Scientist: The target is CST complex subunit TEN1: MLPRPGDFQLLWEVCSSAGTEGKTIRTVGRLSSYHARISEAILIMHHNSTLYQLAVYTALVEPFEAHLGSDYMVLGEIEATEGNIPVIQARLLMCVDGINLPLLERAIQEQRKYFQERDGRSDLETEEVK

The starting nanobody is: QLQLVESGGGLVQPGGSLRLSCEASGFTVSGVAMGWYRQAPGKQRELVAYIDVVDSTTYADSVKGRFTISRDNAKNTVYLQMNSLRPEDTAIYYCAKIDYEGRGRVETYWGKGTPVTVSS

This is the structural model for those sequences.
């Protein structure tokens, strides 16, 4: 089966992947700033002693109730920018209060390590078709 | 015109405490994203603590539970309270203003730094 549209990426991965314009992604970060007049929000995440920042165009998801300091999931397309941080045009921007971001980060990294270790598996495994 | 002046660094023994101050001029710290960074010799500058426009905070894992960022809007000053200091906290500490200019632009304005040495 095909993976879900909008591959989930950690926010620092989005910020570290130059030239990924046009890709549809999902990511999570903390809403640090919102400028309603220009329909732009900033999501942040700390990783390895670096503060990563993602600009989020909110025009397609207005109105939304911005809870600064809360965690949000964004789904959208990475856009070209002349600025120094990545920009995503949000198609979905929803509060994910109660999520444990450090735990989510570890879970995603462990899932990727698992699949990386299984990348070239040679054993035949029976998969149930559902 | 925009200026950040750090103070409060010095020599301290392991387990000790220091409070760093960052006095701002040319802007008000109220509602502005601010951070403390540090740089040890030969290493890259790293985030220590961040306070956003609504006083929500973020800390490096290495300092969680020991360091606290805060601001005093009346004094136009941002603080870093550093407790339970360790030798690995030795670095030059920099105050930073993080300015979100829109359309994917972020400008970071740095102070000149204040040195902290944690040694027996």
């Amino acid at each position: 089966m095909l993976p879900r549209p909008g591959d989930f990426q950690l926010l620092w991965e989005v910020c570290s992947s130059a030239g990924t314009e046009g890709k549809t992604i999902r990511t999570v970060g903390r809403l640090s700033s919102y400028h309603a007049r220009i329909s732009e929000a900033i999501l942040i995440m700390h990783h390895n002693s670096t503060l990563y920042q993602l600009a989020v165009y909110t025009a397609l998801v207005e109105p939304f109730e911005a809870h600064l300091g809360s965690d949000y999931m964004v789904l959208g397309e990475i856009e070209a920018t002349e600025g120094n941080i990545p920009v995503i045009q949000a198609r979905l921007l929803m509060c994910v209060d109660g999520i444990n971001l450090p735990l989510l980060e570890r879970a995603i990294q462990e899932q990727r390590k698992y699949f990386q270790e299984r990348d070239g598996r040679s054993d035949l495994e029976t998969e149930e078709v559902k | 015109q925009l200026q950040l002046v750090e103070s409060g660094g010095g020599l301290v023994q392991p387990g000790g405490s220091l409070r760093l101050s960052c006095e701002a001029s040319g802007f008000t710290v109220s509602g502005v994203a601010m951070g403390w960074y540090r740089q040890a010799p030969g290493k890259q500058r790293e985030l220590v603590a961040y306070i956003d426009v609504v006083d929500s905070t973020t800390y490096a894992d290495s300092v969680k539970g020991r360091f606290t960022i805060s601001r005093d809007n009346a004094k136009n000053t941002v603080y870093l309270q550093m407790n339970s200091l360790r030798p690995e906290d030795t670095a030059i500490y920099y105050c930073a203003k993080i300015d979100y200019e829109g359309r994917g632009r972020v400008e970071t304005y740095w102070g000149k730094g204040t040195p902290v040495t944690v040694s027996s």

All structures and binding effects here are computed, and would need experiments to confirm them.

Numbering each chain sequentially, the first mutant is p.Val53Gln in the binder's CDR2, where valine grazes target Ser32 and Leu68. Would it bind better or worse?

Colleague: Worse, by the prediction, so the starting design remains the incumbent. Glutamine only brushes target Ser32 and Ser33, and binder Tyr50 loses its hydrogen bond to target Ser32. The longer, polar side chain seems to offer little in return.

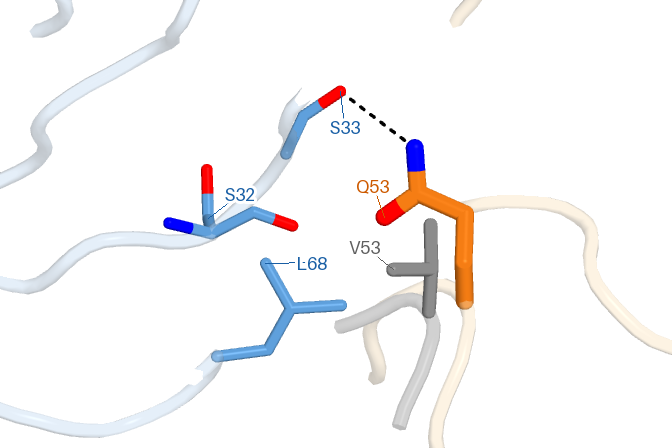
The p.Val53Gln swap, with the old side chain gray, the new one orange, and target Ser32, Ser33 and Leu68 blue. The close-ups each come from a single predicted structure, whose polar contacts are dashed; the text follows the consensus of the predictions, so the two can differ.

Scientist: In CDR3, Ile98 hardly reaches target Gln53. How does p.Ile98Tyr bind compared with the incumbent?

Colleague: More tightly in the model, so the swap stays. Tyrosine rests against target Leu51, probably covering that hydrophobic strand residue with its ring. Binder Tyr100 also gains contact with target His35 and Glu40, hydrogen bonding to the latter, although CDR2 gives up contacts with target Arg30 and Ser32.

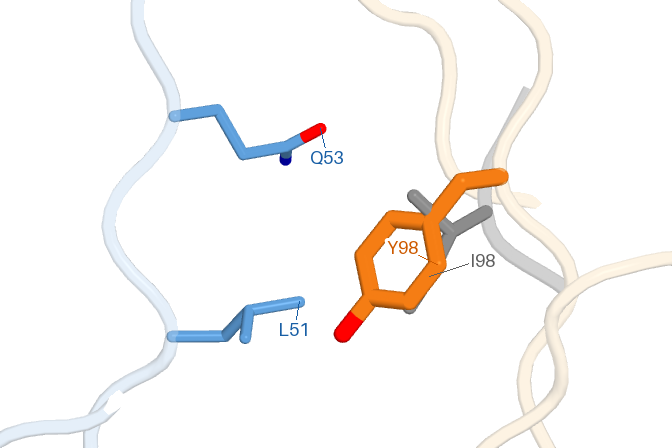
The p.Ile98Tyr swap beside target Leu51 and Gln53.

Scientist: Binder Tyr50 lies against target Ile44 and Leu51, binder Asp52 skims target Arg30, and binder Val106 meets target Ile85 while its backbone bonds to Asn84. What do p.Tyr50Asn, p.Asp52Glu and p.Val106Gly together do to affinity?

Colleague: They are predicted to lower it. Asn50 scarcely reaches target Leu51, and Gly106 keeps only the backbone bond. Glu52 settles against target Ser32 and Ile44, and binder Arg105 gains a salt bridge to target Glu82. Lost hydrophobic packing may outweigh those gains, but no swap is isolated.

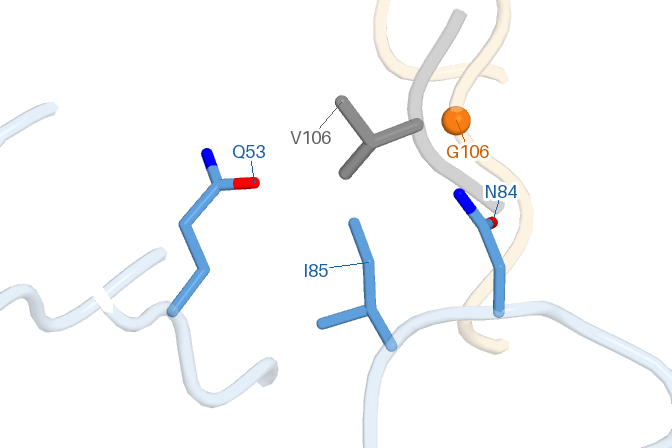
The p.Val106Gly swap beside target Gln53, Asn84 and Ile85.

Scientist: CDR2's Thr58 leans on target His46. What is the expected affinity change for p.Thr58Asp?

Colleague: A predicted increase, making this the incumbent. Aspartate keeps the packing and adds a hydrogen bond to that histidine, plausibly because a carboxylate is a good acceptor. Binder Arg105 loses its packing against target Gly83.

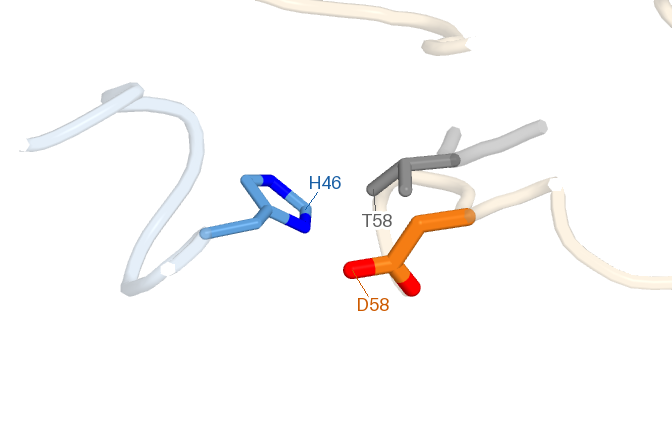
The p.Thr58Asp swap beside target His46.

Scientist: CDR3's Tyr100 sits among target His35, Glu40, Ile42 and Ala55, hydrogen bonding to the glutamate. Is p.Tyr100Ile going to bind worse?

Colleague: Yes, far worse in the model. Isoleucine retains only target His35 and Ile42, and new contact between binder Glu46 and target Ser49 does not compensate. This site probably needs the ring's reach and the hydroxyl's hydrogen bonding.

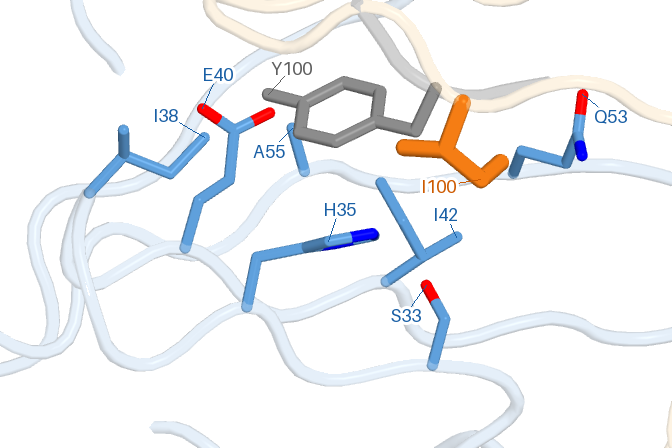
The p.Tyr100Ile swap amid target His35, Glu40, Ile42 and Ala55.

Scientist: Binder Val53 now contacts target Leu68. In CDR3, Gly104 bonds backbone to backbone with target Asn84 and Ile85, while Arg105 skims that same loop. Would binding be better or worse after p.Val53Ile, p.Gly104Ile and p.Arg105Leu?

Colleague: Much worse, the prediction says. No reliable binding arrangement emerges, so new contacts cannot be read. A branched residue replacing glycine might disrupt the backbone pairing, but any of the swaps could contribute.

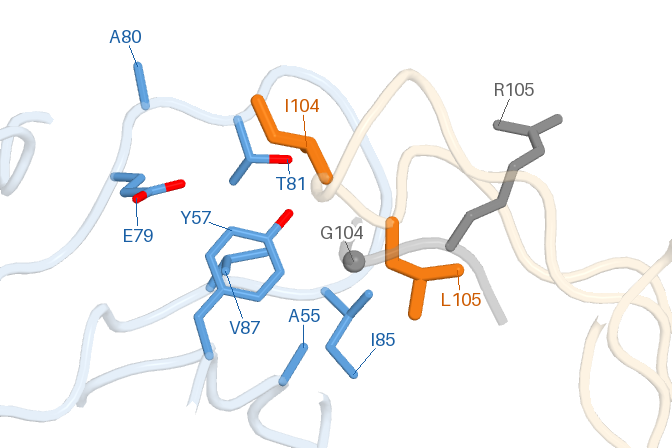
The p.Gly104Ile and p.Arg105Leu swaps with target Ala55, Tyr57, Thr81, Ile85 and Val87.

Scientist: Val32 and Ala33 in CDR1 and Glu107 in CDR3 make no lasting target contact. Describe how a mutant with p.Val32Ile, p.Ala33Val and p.Glu107Lys binds against the incumbent.

Colleague: It is modelled to bind more tightly, and all three are carried forward. Val33 lightly touches target Ser32, Ile44 and Leu51, the other two still make no steady contact, and binder Tyr50 gains packing against target His46. Extra bulk might support neighboring interface residues, but the contacts don't reveal which swap matters.

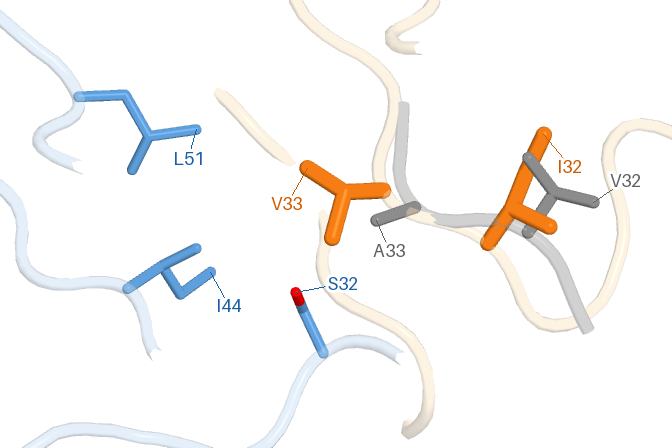
The p.Ala33Val and p.Val32Ile swaps with target Ser32, Ile44 and Leu51.

Scientist: Back at binder Gly104, paired with the backbone of target Asn84 and Ile85, what does p.Gly104Gln alone do to affinity?

Colleague: It sharply lowers the computed affinity. Glutamine reaches target Tyr57 and Val87, even hydrogen bonding to the tyrosine, but the backbone pairing disappears. Binder Asp58 and Tyr100 also lose packing against target His46 and Ala55, respectively. Having no side chain probably lets glycine bring the loops close enough to pair.

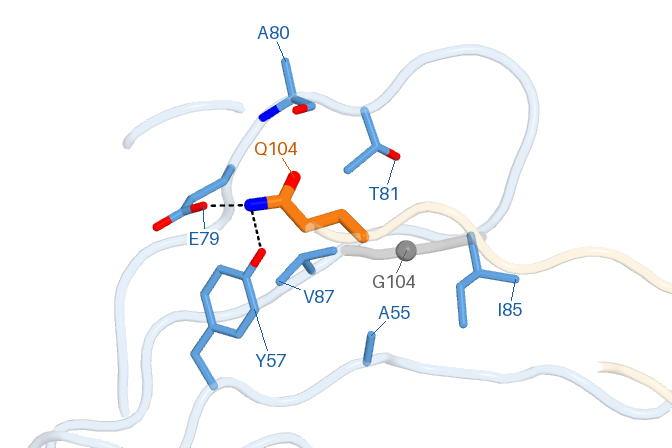
The p.Gly104Gln swap near target Ala55, Tyr57, Ile85 and Val87.

Scientist: Binder Val53 rests on target Ser32 and Leu68, binder Tyr100 fills the site around target Glu40, and binder Arg103 bonds to that glutamate through its backbone. What affinity change is expected from p.Val53Lys, p.Tyr100His and p.Arg103Met?

Colleague: A large predicted decrease, with no trustworthy placement of the binder. Losing the tyrosine is a plausible cause, given the isoleucine mutant there, though the effects cannot be separated.

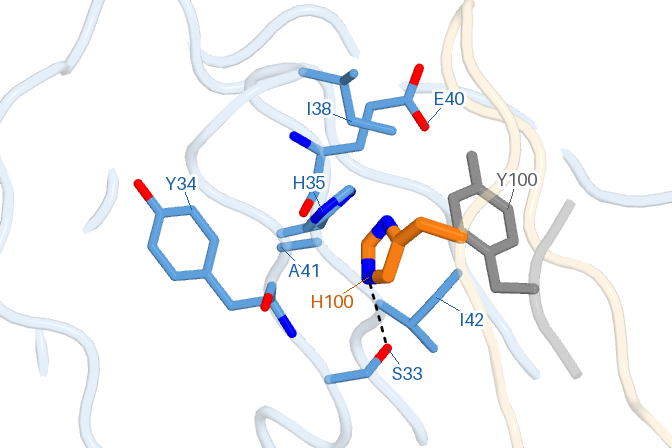
The p.Tyr100His swap with target His35, Ile38, Glu40 and Ile42.

Scientist: In the incumbent, Arg105 lies against target Gly83. Is p.Arg105Asn going to bind worse?

Colleague: No, about equally by the prediction, so arginine stays. Asparagine only grazes target Glu82, Gly83 and Asn84, suggesting that arginine's charge and packing add little here.

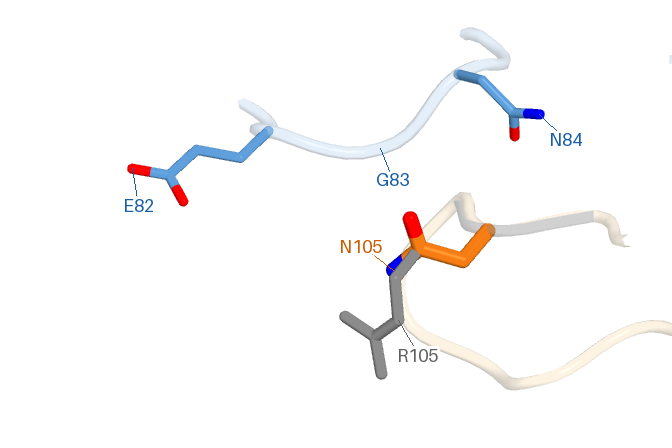
The p.Arg105Asn swap beside target Glu82, Gly83 and Asn84.

Scientist: CDR2's Ser56 brushes target Arg30, binder Tyr98 covers target Leu51, and binder Val106 contacts target Gln53, Asn84 and Ile85. Would binding be better or worse after p.Ser56Glu, p.Tyr98Thr and p.Val106Met?

Colleague: Neither, it is expected to be similar, and the incumbent stands. Glu56 forms a salt bridge with target Arg30, and Met106 adds target Ile42 to valine's contacts. Thr98 loses target Leu51 and merely skims Gln53 there. Gains and losses may cancel.

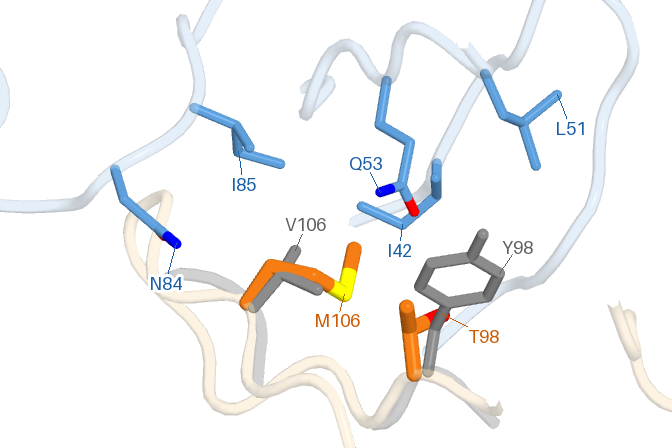
The p.Val106Met and p.Tyr98Thr swaps with target Ile42, Leu51, Gln53, Asn84 and Ile85.

Scientist: Binder Asp58 touches and hydrogen bonds to target His46. How does the reversion p.Asp58Thr compare with the incumbent?

Colleague: It is predicted to bind about as well, and aspartate is retained. Threonine keeps the packing without the hydrogen bond. Aspartate's earlier advantage may therefore depend on the surrounding sequence, though the contacts don't show why.

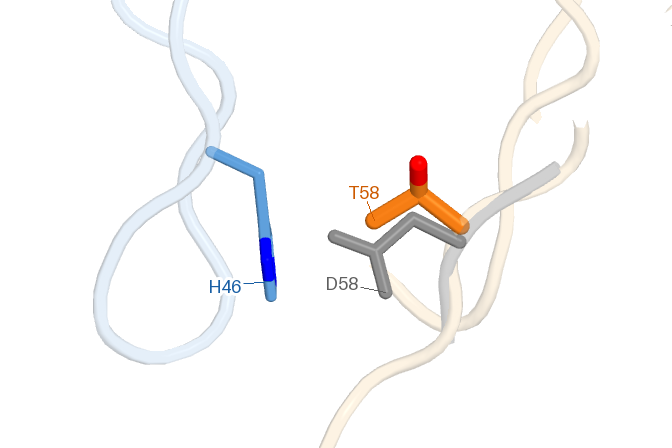
The p.Asp58Thr swap beside target His46.

Scientist: Next door in CDR2, Tyr59 has only a glancing contact with target His46. What does p.Tyr59Thr do to affinity?

Colleague: Nothing meaningful; computed affinity holds steady, and the swap is not kept. Threonine touches the histidine just as lightly, so the ring seems to contribute little.

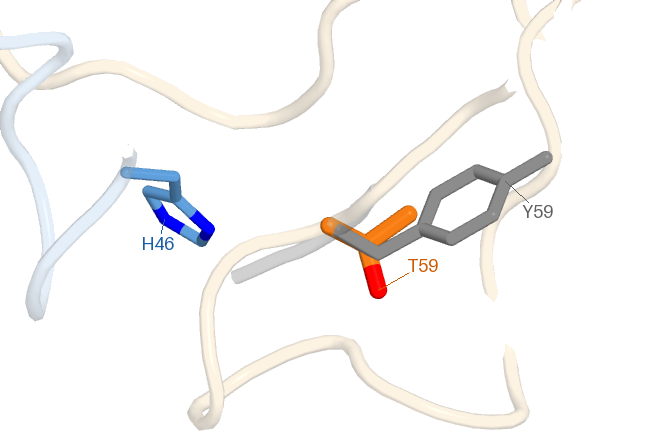
The p.Tyr59Thr swap beside target His46.

Scientist: Returning to binder Arg105, against target Gly83, what is the expected affinity change for p.Arg105Tyr?

Colleague: None to speak of in the model, so the incumbent remains. Tyrosine lies along target Glu82 and Gly83 and hydrogen bonds to the glutamate's backbone. As with asparagine, changing these contacts matters little, perhaps because the neighboring backbone does the anchoring.

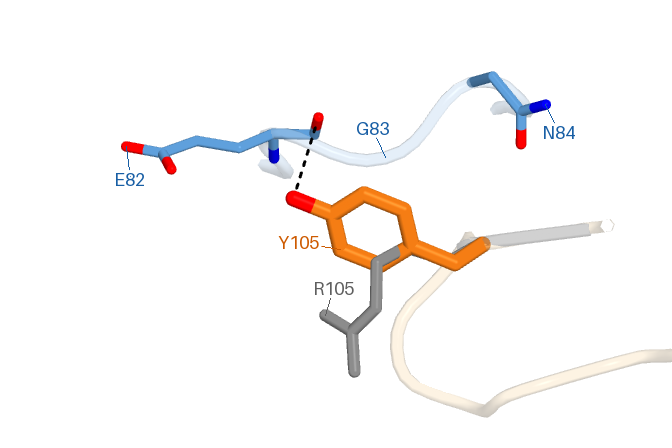
The p.Arg105Tyr swap beside target Glu82, Gly83 and Asn84.

Scientist: Binder Ile32 has no steady partner, while binder Asp58 and Tyr98 engage target His46 and Leu51, respectively. Is a mutant with p.Ile32Val, p.Asp58Thr and p.Tyr98Leu going to bind worse?

Colleague: Yes, it is predicted to be far worse. Val32 stays out of steady contact, Thr58 lacks the hydrogen bond, and Leu98 leaves target Leu51, only grazing target Gln53. Binder Val54 gains target Leu68, but binder Leu47 and Tyr50 lose packing against target Ser49 and His46, and binder Asp52 loses a salt bridge to target Arg30. Since p.Asp58Thr alone is neutral, the other swaps or the combination probably account for the drop.

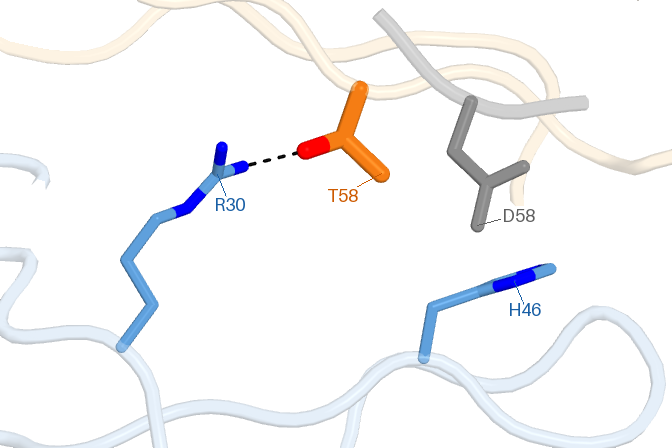
The p.Asp58Thr swap with target Arg30 and His46.

Scientist: In CDR3, Gly102 skims target Ile38 and Glu40, while Gly104 and Val106 hold the target loop at Asn84 and Ile85. Would binding be better or worse after p.Gly102Tyr, p.Gly104Phe and p.Val106Tyr?

Colleague: Much worse, as modelled. Tyr102 hardly meets target Glu40, and Tyr106 keeps the loop contacts but loses target Gln53. Phe104 trades the backbone pairing for contacts with target Glu40, Ala55 and Val87, while binder Tyr100 loses its bond to that glutamate and its packing on the alanine. This fits a need for glycine at 104, without isolating it.

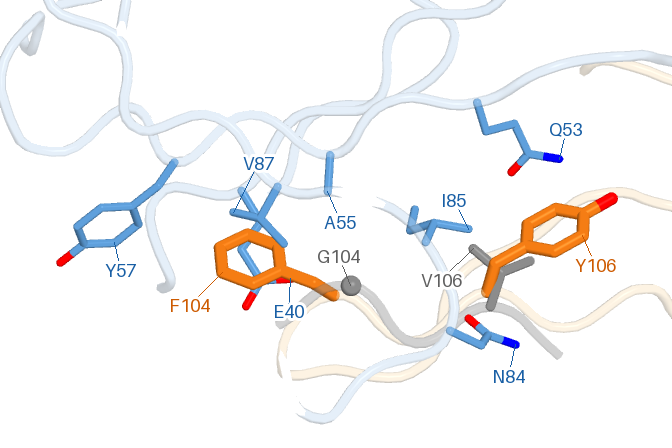
The p.Gly104Phe and p.Val106Tyr swaps with target Glu40, Gln53, Ala55, Asn84, Ile85 and Val87.

Scientist: And at binder Asp58, hydrogen bonded to target His46, how does p.Asp58Leu compare with the incumbent?

Colleague: It binds more weakly in the prediction. Leucine touches the histidine without bonding to it. So does the tolerated threonine, so leucine's bulk or lack of polarity is a likelier cause than the missing bond alone.

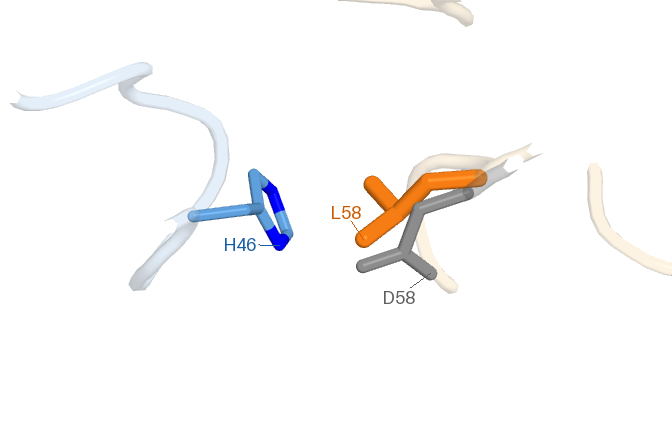
The p.Asp58Leu swap beside target His46.

Scientist: Which design comes out best overall?

Colleague: The incumbent, with p.Val32Ile, p.Ala33Val, p.Thr58Asp, p.Ile98Tyr and p.Glu107Lys. It is predicted to bind far better than the start, with a confidently modelled interface. Its sequence is: QLQLVESGGGLVQPGGSLRLSCEASGFTVSGIVMGWYRQAPGKQRELVAYIDVVDSTDYADSVKGRFTISRDNAKNTVYLQMNSLRPEDTAIYYCAKYDYEGRGRVKTYWGKGTPVTVSS

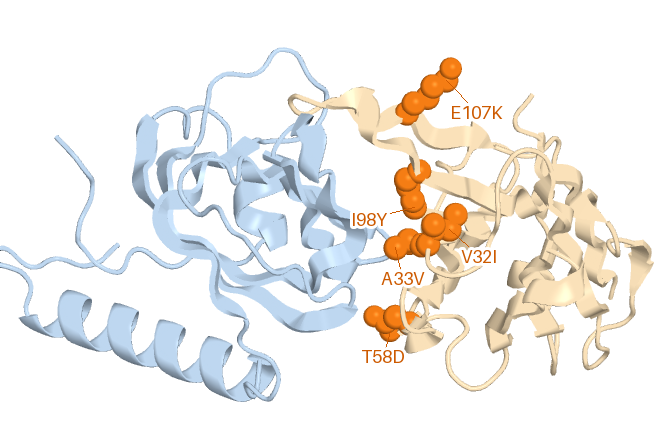
The final complex, with the target pale blue, the binder pale orange and side chains that differ from the start as orange spheres.

Scientist: What does this target want from a binder?

Colleague: The predictions favor a CDR3 with tyrosine at 100, spanning target His35, Glu40, Ile42 and Ala55, and glycine at 104, pairing with the backbone of target Asn84 and Ile85. They favor tyrosine at binder 98 over target Leu51, though other swaps may offset its loss, and probably a hydrophobic residue at binder 106 against target Ile85.

In CDR2, they favor a small polar residue at 58, aspartate or threonine, facing target His46. The best model also sets binder Leu47, in the framework, and Tyr50 against target His46 and Leu51, and binder Asp52 against target Arg30. The swaps at binder 32, 33 and 107 are supported only as a group, while 59 and 105 tolerate the single swaps tried.

They argue against a side chain at binder 104, replacing Tyr100, leucine at 58 and glutamine at 53. New contacts appear to be worth little when they cost the backbone pairing with the target loop.